Biochemist: The target is the Fe-S cluster assembly iron-binding protein IscA, from a Chloroflexota bacterium.

Target sequence: MVQITERASTELRRLLTDHFARPQQGVRLRLNDAGDLAMTIDVPHAGDSIIRRDNLPVLIVDGRLAARLAQRVLDYPAESGTGGGFSLRWRTSEQPQQ

Starting nanobody binder, numbered sequentially: QVQLVESGGGLVRTGGSLRLSCAASGSNVSIYRVKWYRQAPGLQREWIATIRNPNFKLYASSVEGRFTGSRENEETVYLYLNNLEPEDTAVYYCEVRLVGSEPLYWGQGTQVTVSS

Structure prediction before any mutation:
Amino acid sequence: MVQITERASTELRRLLTDHFARPQQGVRLRLNDAGDLAMTIDVPHAGDSIIRRDNLPVLIVDGRLAARLAQRVLDYPAESGTGGGFSLRWRTSEQPQQ
Amino acid sequence: QVQLVESGGGLVRTGGSLRLSCAASGSNVSIYRVKWYRQAPGLQREWIATIRNPNFKLYASSVEGRFTGSRENEETVYLYLNNLEPEDTAVYYCEVRLVGSEPLYWGQGTQVTVSS
């Protein structure tokens, strides 16, 4: 399963609030053929991998994509003077990313 | 002064496609975020897609896989509507936030009608 940083978790929860998601809804992660991130507000389905906070879905990834992303980390890096975006990076051994 | 215009609606048959445009006009305008909404007669306005700078896309599950947003340039965002169904019949609106600006802008809407 993909890991998420605290700032990615915070932004995912903000997205759910900004779009009035119901408690059972989370953000479903997708990749297009070019590897770009796309996201949908959806409910978990059988076979999904789910990251939860306070027992509520935050990130939902189908089983095939979860296997492909097992060594990846979803992050939300901040940039000075611009809005940040979600990024996928490779998990480095136990050392935090900046 | 900033003006926002949606366009690209029309009448299509089931299974057809349309490209909607959300265009901001004015000097030095740059779109930061577009939220697409639609409203069918007698129903509440429904959020369907968000396109945000940098190239971030979020979709309602009702349109996932059929609708795709893309940024054409600083002033224009498209929403591609594919495999349309009669239930997609509605007036489509975009809500825009510009880079460096607090106000939100809305267009007048563009009608999409999908026939059997």

Structural biologist: Every structure and binding outcome here is computed from a model of the interface, not measured.

Biochemist: Evaluate K35Q/F56G/Y59S: is the predicted binder better, worse or equivalent?

Structural biologist: Far worse, with no reliable docked structure. In the starting binder, Lys35 in CDR1 rests against target His19. In CDR2, Phe56 contacts target Leu15, Met39 and Phe86, while Tyr59 forms backbone hydrogen bonds with Met39 and Ile41. Removing an aromatic ring from that hydrophobic patch is plausibly costly, but the mutations cannot be judged separately.

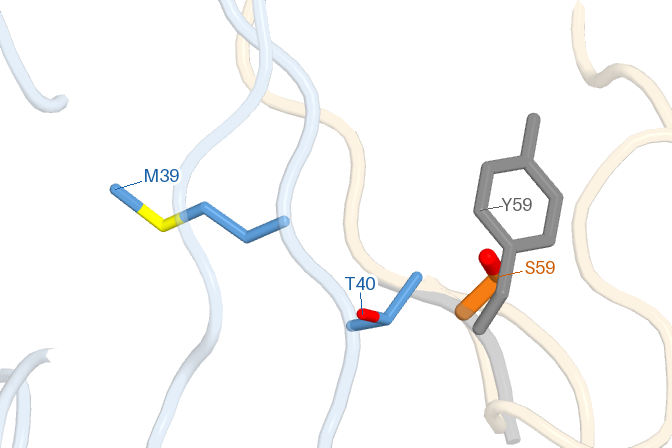
Y59S near target Met39 and Thr40, with the old side chain gray, the new one orange and target residues blue. These views use one predicted model apiece and draw its polar contacts as dashes; a bond that most other predictions lack is treated as absent in the text.

Biochemist: Does T50N/K57W/Y59H make the modelled binder stick better?

Structural biologist: No, it is far worse and finds no convincing placement. Beforehand, binder Thr50 in CDR2 hydrogen-bonds to target His19, and Lys57 and Tyr59 pair their backbones with the target strand around Met39. The new side chains might disturb either arrangement.

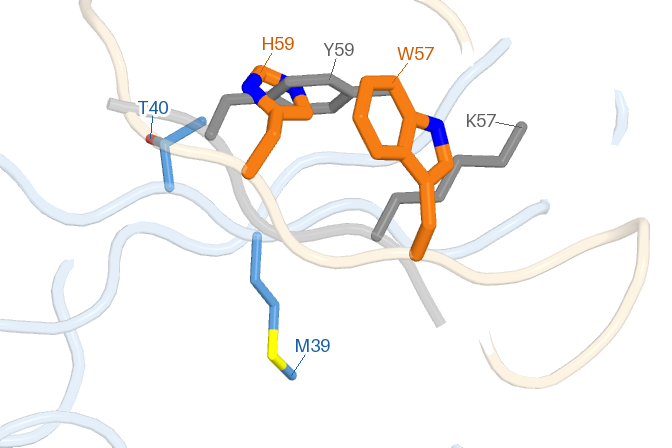
Y59H and K57W beside target Met39 and Thr40.

Biochemist: Up, down or flat: where does R52A/L58Y/Y59W take predicted binding?

Structural biologist: Sharply down, and the docking is uncertain. Alanine cannot keep binder Arg52's salt bridge to target Glu11 or its hydrogen bond to Tyr76. Binder Leu58 nestles among target His19, Met39, Thr40 and Ile41, so larger rings there and at strand-pairing position 59 may crowd the interface.

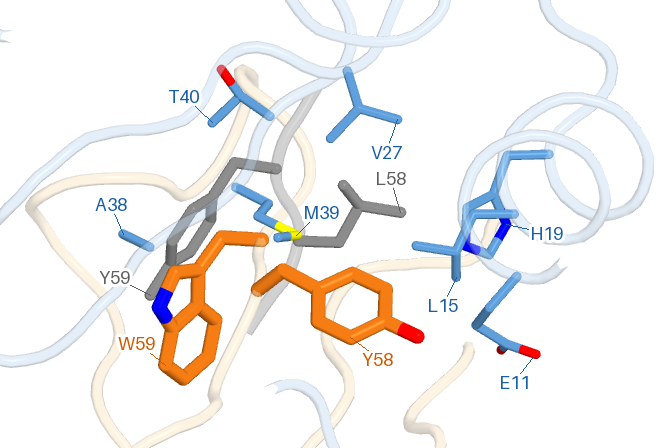
L58Y and Y59W with target residues including Leu15, His19, Met39 and Thr40.

Biochemist: Is R52K predicted to be stronger or weaker than the running best, still the starting binder?

Structural biologist: Stronger, and it becomes the running best. Binder Lys52 gives up the salt bridge with target Glu11 but keeps the hydrogen bond to Tyr76. Binder Asn55 gains a backbone hydrogen bond with target Phe86, and binder Phe56 trades contact with Met39 for Glu11 and Tyr76. I infer that lysine's smaller charged tip lets CDR2 settle more favorably.

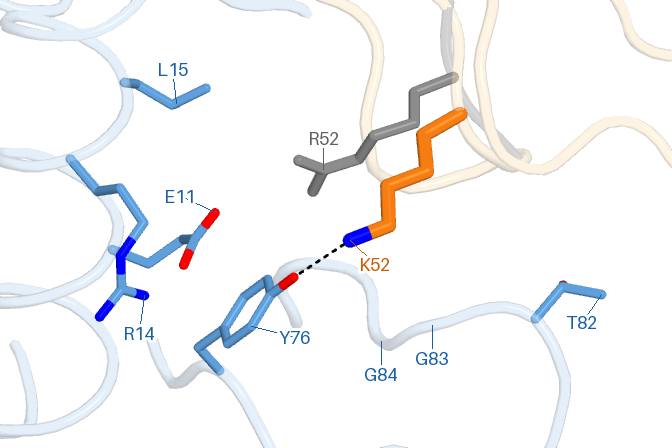
R52K with target residues including Glu11, Tyr76 and Gly84.

Biochemist: Evaluate N55K: better, worse or equivalent in the prediction?

Structural biologist: Worse. Binder Asn55 has that backbone bond to target Phe86, whereas Lys55 makes no lasting contact, and binder Tyr59 loses touch with target Ala38. A long, charged side chain may not suit this close backbone approach.

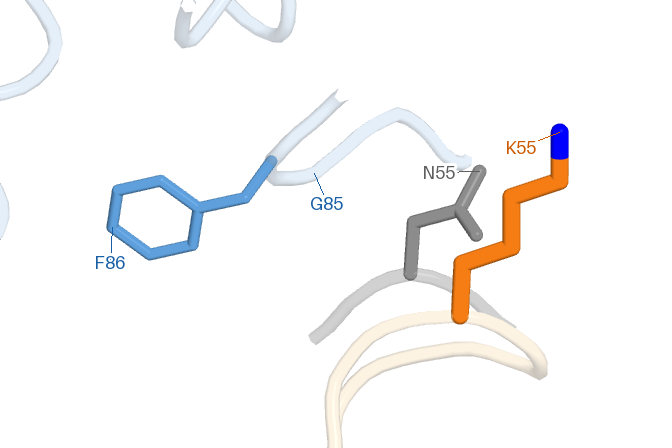
N55K beside target Gly85 and Phe86.

Biochemist: Is Y32S expected to improve binding?

Structural biologist: No, it makes it worse. Binder Tyr32 in CDR1 has no persistent target contact, and serine only grazes the loop at target Thr82 and Gly83. Binder Asn55 gains contact with target Leu37, while framework Trp47 loses target Ile41. That suggests a shift in seating, but the contacts leave the cause unclear.

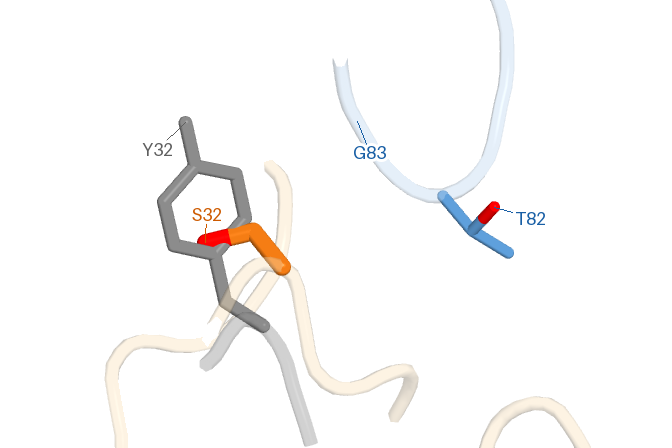
Y32S near target Thr82 and Gly83.

Biochemist: Does K35Y/Y59Q send predicted binding up, down or leave it flat?

Structural biologist: Far down, without a dependable binding mode. In the running best, binder Lys35 brushes target Asp18 and His19, while Tyr59 lies against Ala38 and bonds to the Met39 backbone. Losing a positive charge near the aspartate or an aromatic ring beside the strand could each matter.

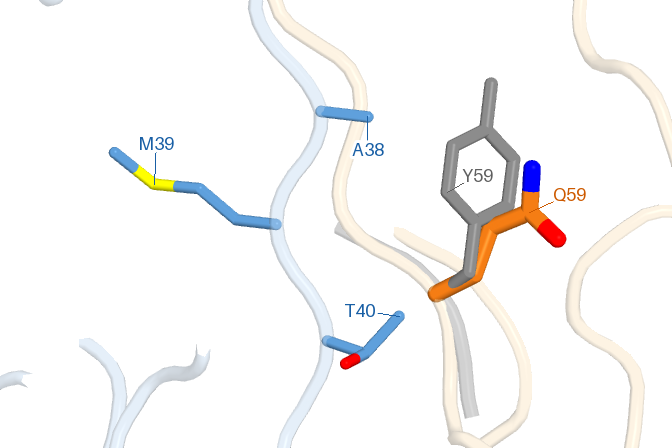
Y59Q beside target Ala38, Met39 and Thr40.

Biochemist: Is N55S/K57L a stronger or weaker predicted binder than the running best?

Structural biologist: Stronger, so both mutations join R52K in the running best. Binder Ser55 keeps the backbone bond to target Phe86 and adds contact with Gly85. Leu57 retains lysine's backbone bond to target Met39. A small serine may fit snugly against glycine, and leucine may suit the strand's hydrophobic surroundings, but neither can claim the gain alone.

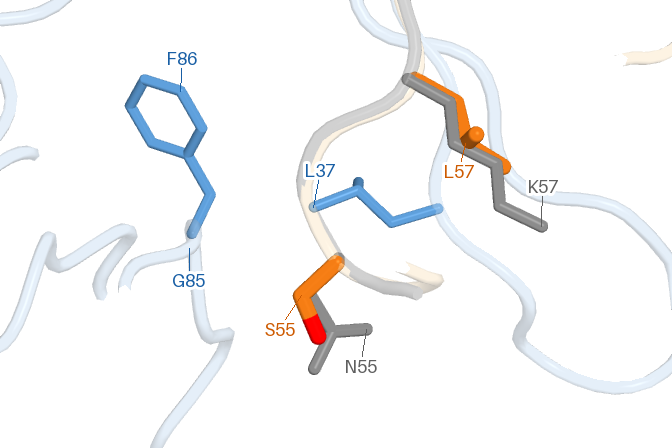
N55S and K57L with target Leu37, Gly85 and Phe86.

Biochemist: How do the predictions rate S30M/N53L: better, worse or equivalent?

Structural biologist: Far worse. Binder position 30 in CDR1 makes no stable contact either way. Binder Asn53 hydrogen-bonds to the backbone of target Thr82 and Gly84, whereas leucine, lacking a polar tip, just skims Gly84. Binder Ser55 loses target Gly85 and Phe86, and Thr50 loses its packing against His19, although Phe56 regains Met39. N53L is the likelier cause, but it is not isolated.

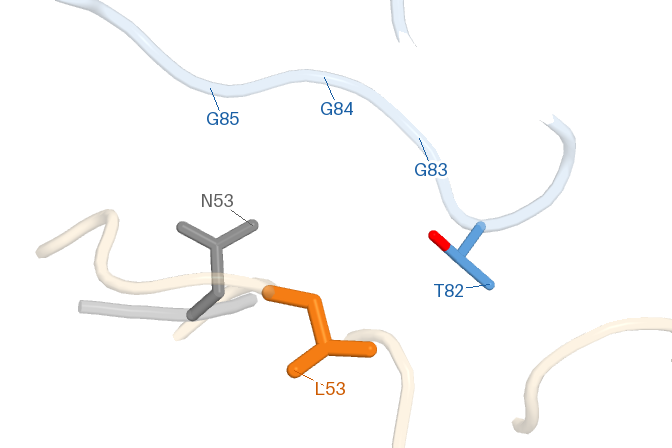
N53L beside the target segment from Thr82 to Gly85.

Biochemist: Does N53D/F56I/L58I tighten modelled binding?

Structural biologist: No, it weakens it greatly, and no trustworthy complex emerges. Unlike binder Asn53, aspartate cannot donate side-chain hydrogen bonds to the target loop. Binder Phe56 contacts target Glu11, Leu15, Tyr76 and Phe86, and Leu58 fits between the helix and the Met39 strand. Isoleucine is hydrophobic too, but branches nearer the backbone and may fill these spaces poorly.

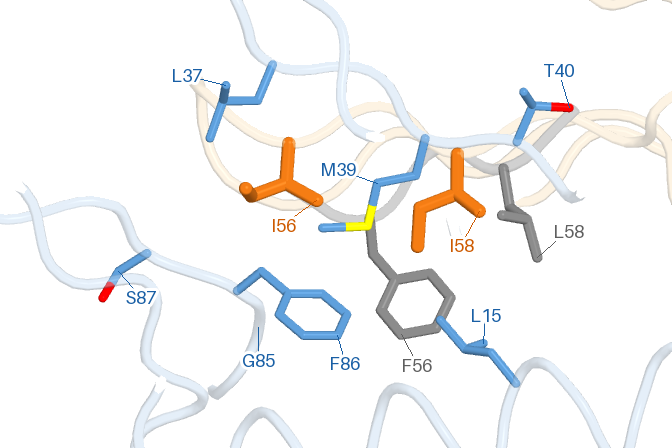
L58I and F56I with target residues including Leu15, Met39 and Phe86.

Biochemist: Up, down or flat for the predicted binding of K52H/S55F/Y59W?

Structural biologist: Steeply down, with its placement unresolved. The mutations replace binder Lys52, bonded to target Tyr76; Ser55, tucked against Gly85; and Tyr59, alongside Ala38. Each brings in a ring or enlarges one, so crowding is a reasonable guess.

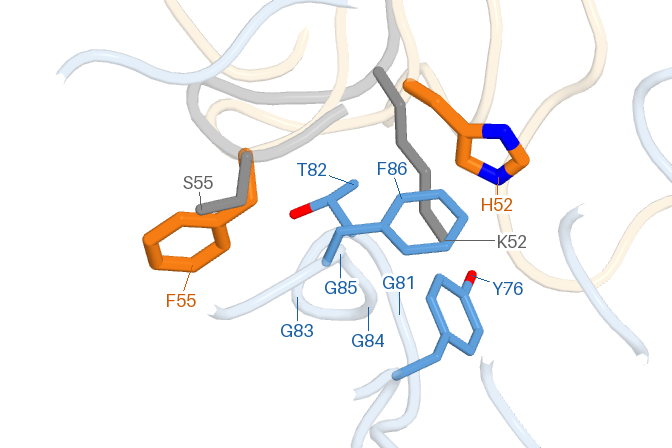
S55F and K52H laid onto the earlier design's pose, near target Tyr76 and Gly81 through Phe86.

Biochemist: Should we expect K35I/L57I/L58I to be stronger or weaker than the running best?

Structural biologist: Much weaker, and it docks unconvincingly. In the running best, binder Lys35 makes a salt bridge with target Asp18 and hydrogen-bonds to its backbone, which isoleucine's side chain cannot do. The other mutations keep hydrophobicity but alter shape where binder Leu57 and Leu58 meet the Met39 strand.

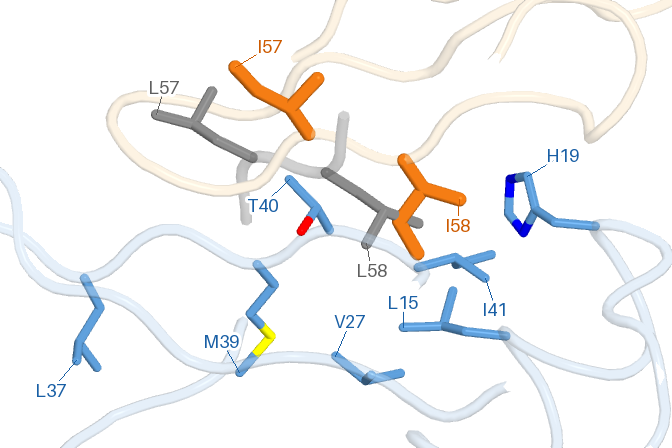
L58I and L57I with target residues including His19, Leu37, Met39 and Ile41.

Biochemist: Evaluate K35N/L58D: a better, worse or equivalent binder in the model?

Structural biologist: Far worse, with no credible bound arrangement. Asparagine removes binder Lys35's charge pairing with target Asp18. Aspartate puts a charge where binder Leu58 meets target Leu15, Met39 and Ile41, and burying it among such nonpolar groups would probably be expensive.

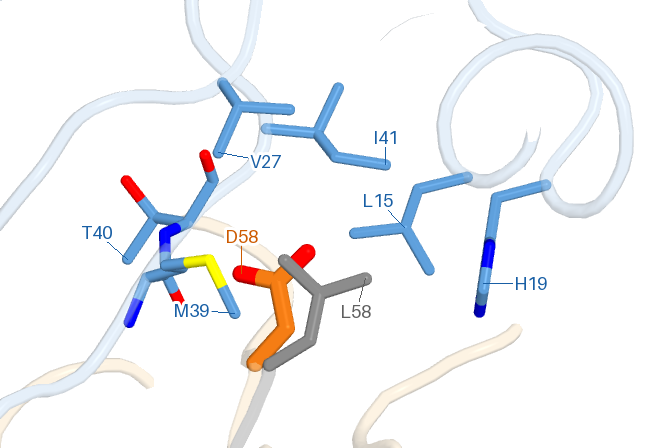
L58D laid onto the earlier design's pose, with target residues including Leu15, His19, Met39 and Ile41.

Biochemist: Does S30R help predicted binding?

Structural biologist: No, it stays roughly where it is, and the running best keeps serine. Neither side chain at binder position 30 engages the target consistently, so the added charge apparently finds no partner.

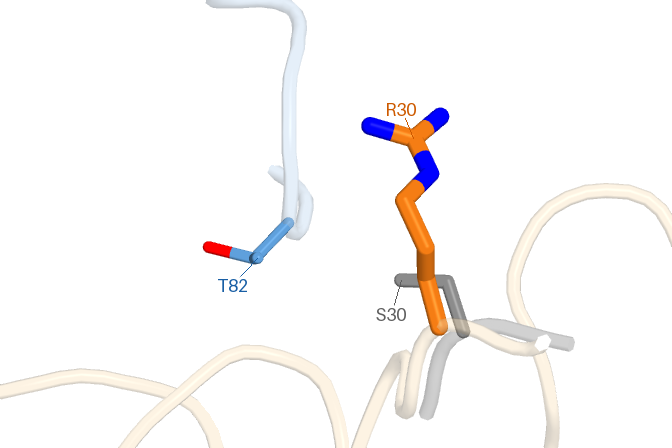
S30R with target Thr82.

Biochemist: What about K52R: is computed binding up, down or flat?

Structural biologist: Down by a large margin. Binder Arg52 keeps lysine's hydrogen bond to target Tyr76 and restores the Glu11 salt bridge. However, binder Asn53 loses its bond to target Gly84, and Ser55 loses Gly85 and Phe86. Together with R52K, this suggests that arginine's salt bridge comes at the expense of a more valuable fit along the glycine-rich segment.

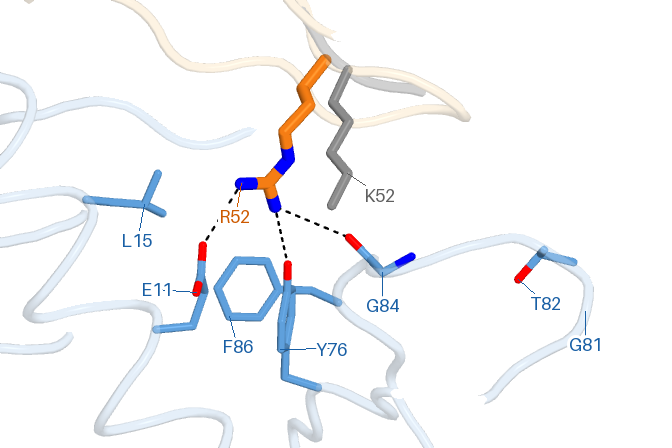
K52R with target residues including Glu11, Tyr76, Gly84 and Phe86.

Biochemist: Is R97K predicted to bind more strongly or weakly than the running best?

Structural biologist: Neither, it is about on par and is not kept. Binder position 97 in CDR3 has no sustained target contact with either residue, and the charge is preserved.

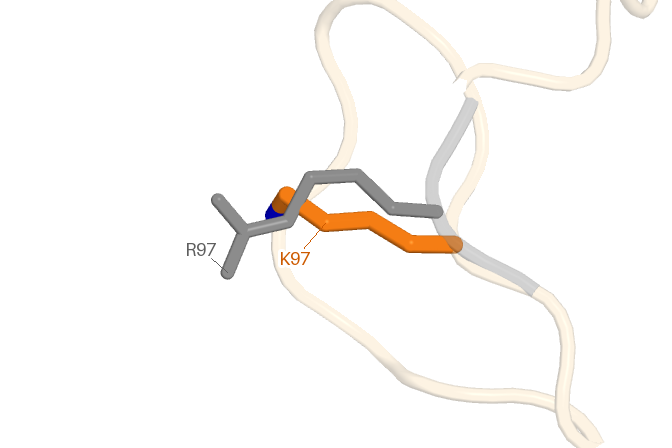
R97K, with no target residue close enough to be drawn.

Biochemist: Evaluate Y32D/P54A/L104G: better, worse or equivalent predicted binding?

Structural biologist: Better, and all three mutations are carried forward. Binder Tyr32 lightly touches target Gly81 and Thr82, and aspartate grazes only Gly81. Binder Pro54 brushes target Leu37, and alanine brushes Asp36 as well. Binder position 104 in CDR3 makes no steady contact before or after, and Lys52 loses its hydrogen bond to target Tyr76. These contacts do not explain the gain or single out a mutation.

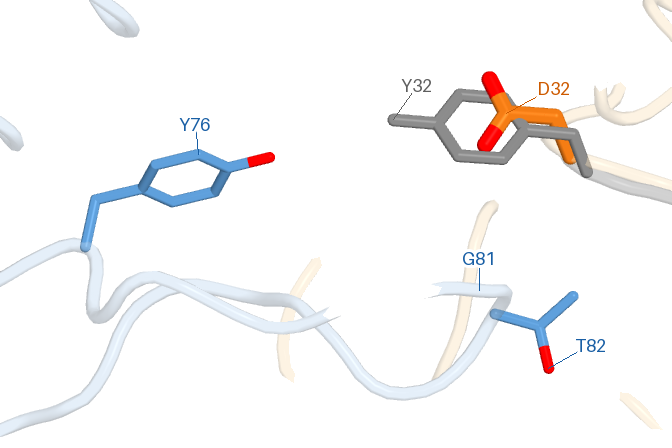
Y32D near target Tyr76, Gly81 and Thr82.

Biochemist: Which design is best overall?

Structural biologist: That one, carrying Y32D/R52K/P54A/N55S/K57L/L104G. It is predicted to bind far better than the starting nanobody, with a confidently modelled interface.

Final sequence: QVQLVESGGGLVRTGGSLRLSCAASGSNVSIDRVKWYRQAPGLQREWIATIKNASFLLYASSVEGRFTGSRENEETVYLYLNNLEPEDTAVYYCEVRLVGSEPGYWGQGTQVTVSS

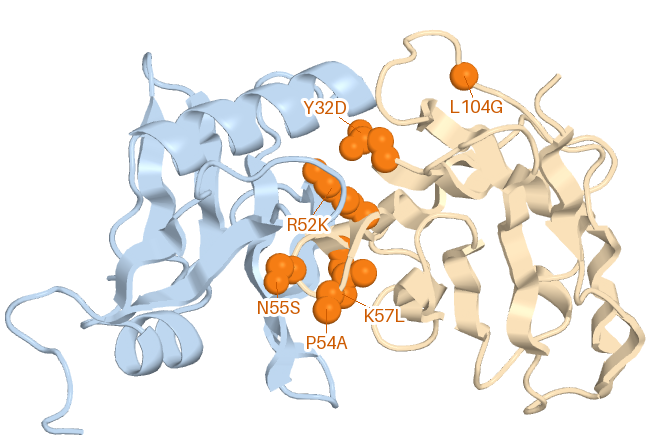
The whole final complex, with the target pale blue, the binder pale orange and side chains that differ from the start as orange spheres.

Biochemist: What does this target want from a binder?

Structural biologist: The predictions favor an interface carried mainly by CDR2. Binder Leu57 and Tyr59 pair their backbones with target Met39, while Phe56 and Leu58 supply aromatic and aliphatic bulk around target Leu15, Met39, Ile41 and Phe86. Along the target's glycine-rich segment, they favor lysine at binder position 52, a hydrogen-bonding asparagine at 53 and a small serine at 55.

Around that core, binder Lys35, Trp47 and Thr50 gather at target His19, and Lys35 also bonds to the Asp18 backbone. Binder Arg33 and Glu64 form salt bridges with target Glu11 and Arg30, respectively, and binder Arg71 touches target Thr82, though positions 33, 47, 64 and 71 are untested.

Single mutations argue against arginine at binder position 52, lysine at 55 and serine at 32, while arginine at 30 and lysine at 97 make little difference. Every design that replaces binder Lys35, Thr50, Asn53, Phe56, Leu58 or Tyr59 fares far worse, although always with other mutations present. The predictions therefore favor keeping those side chains and preserving CDR2's close backbone fit, even at the price of a salt bridge.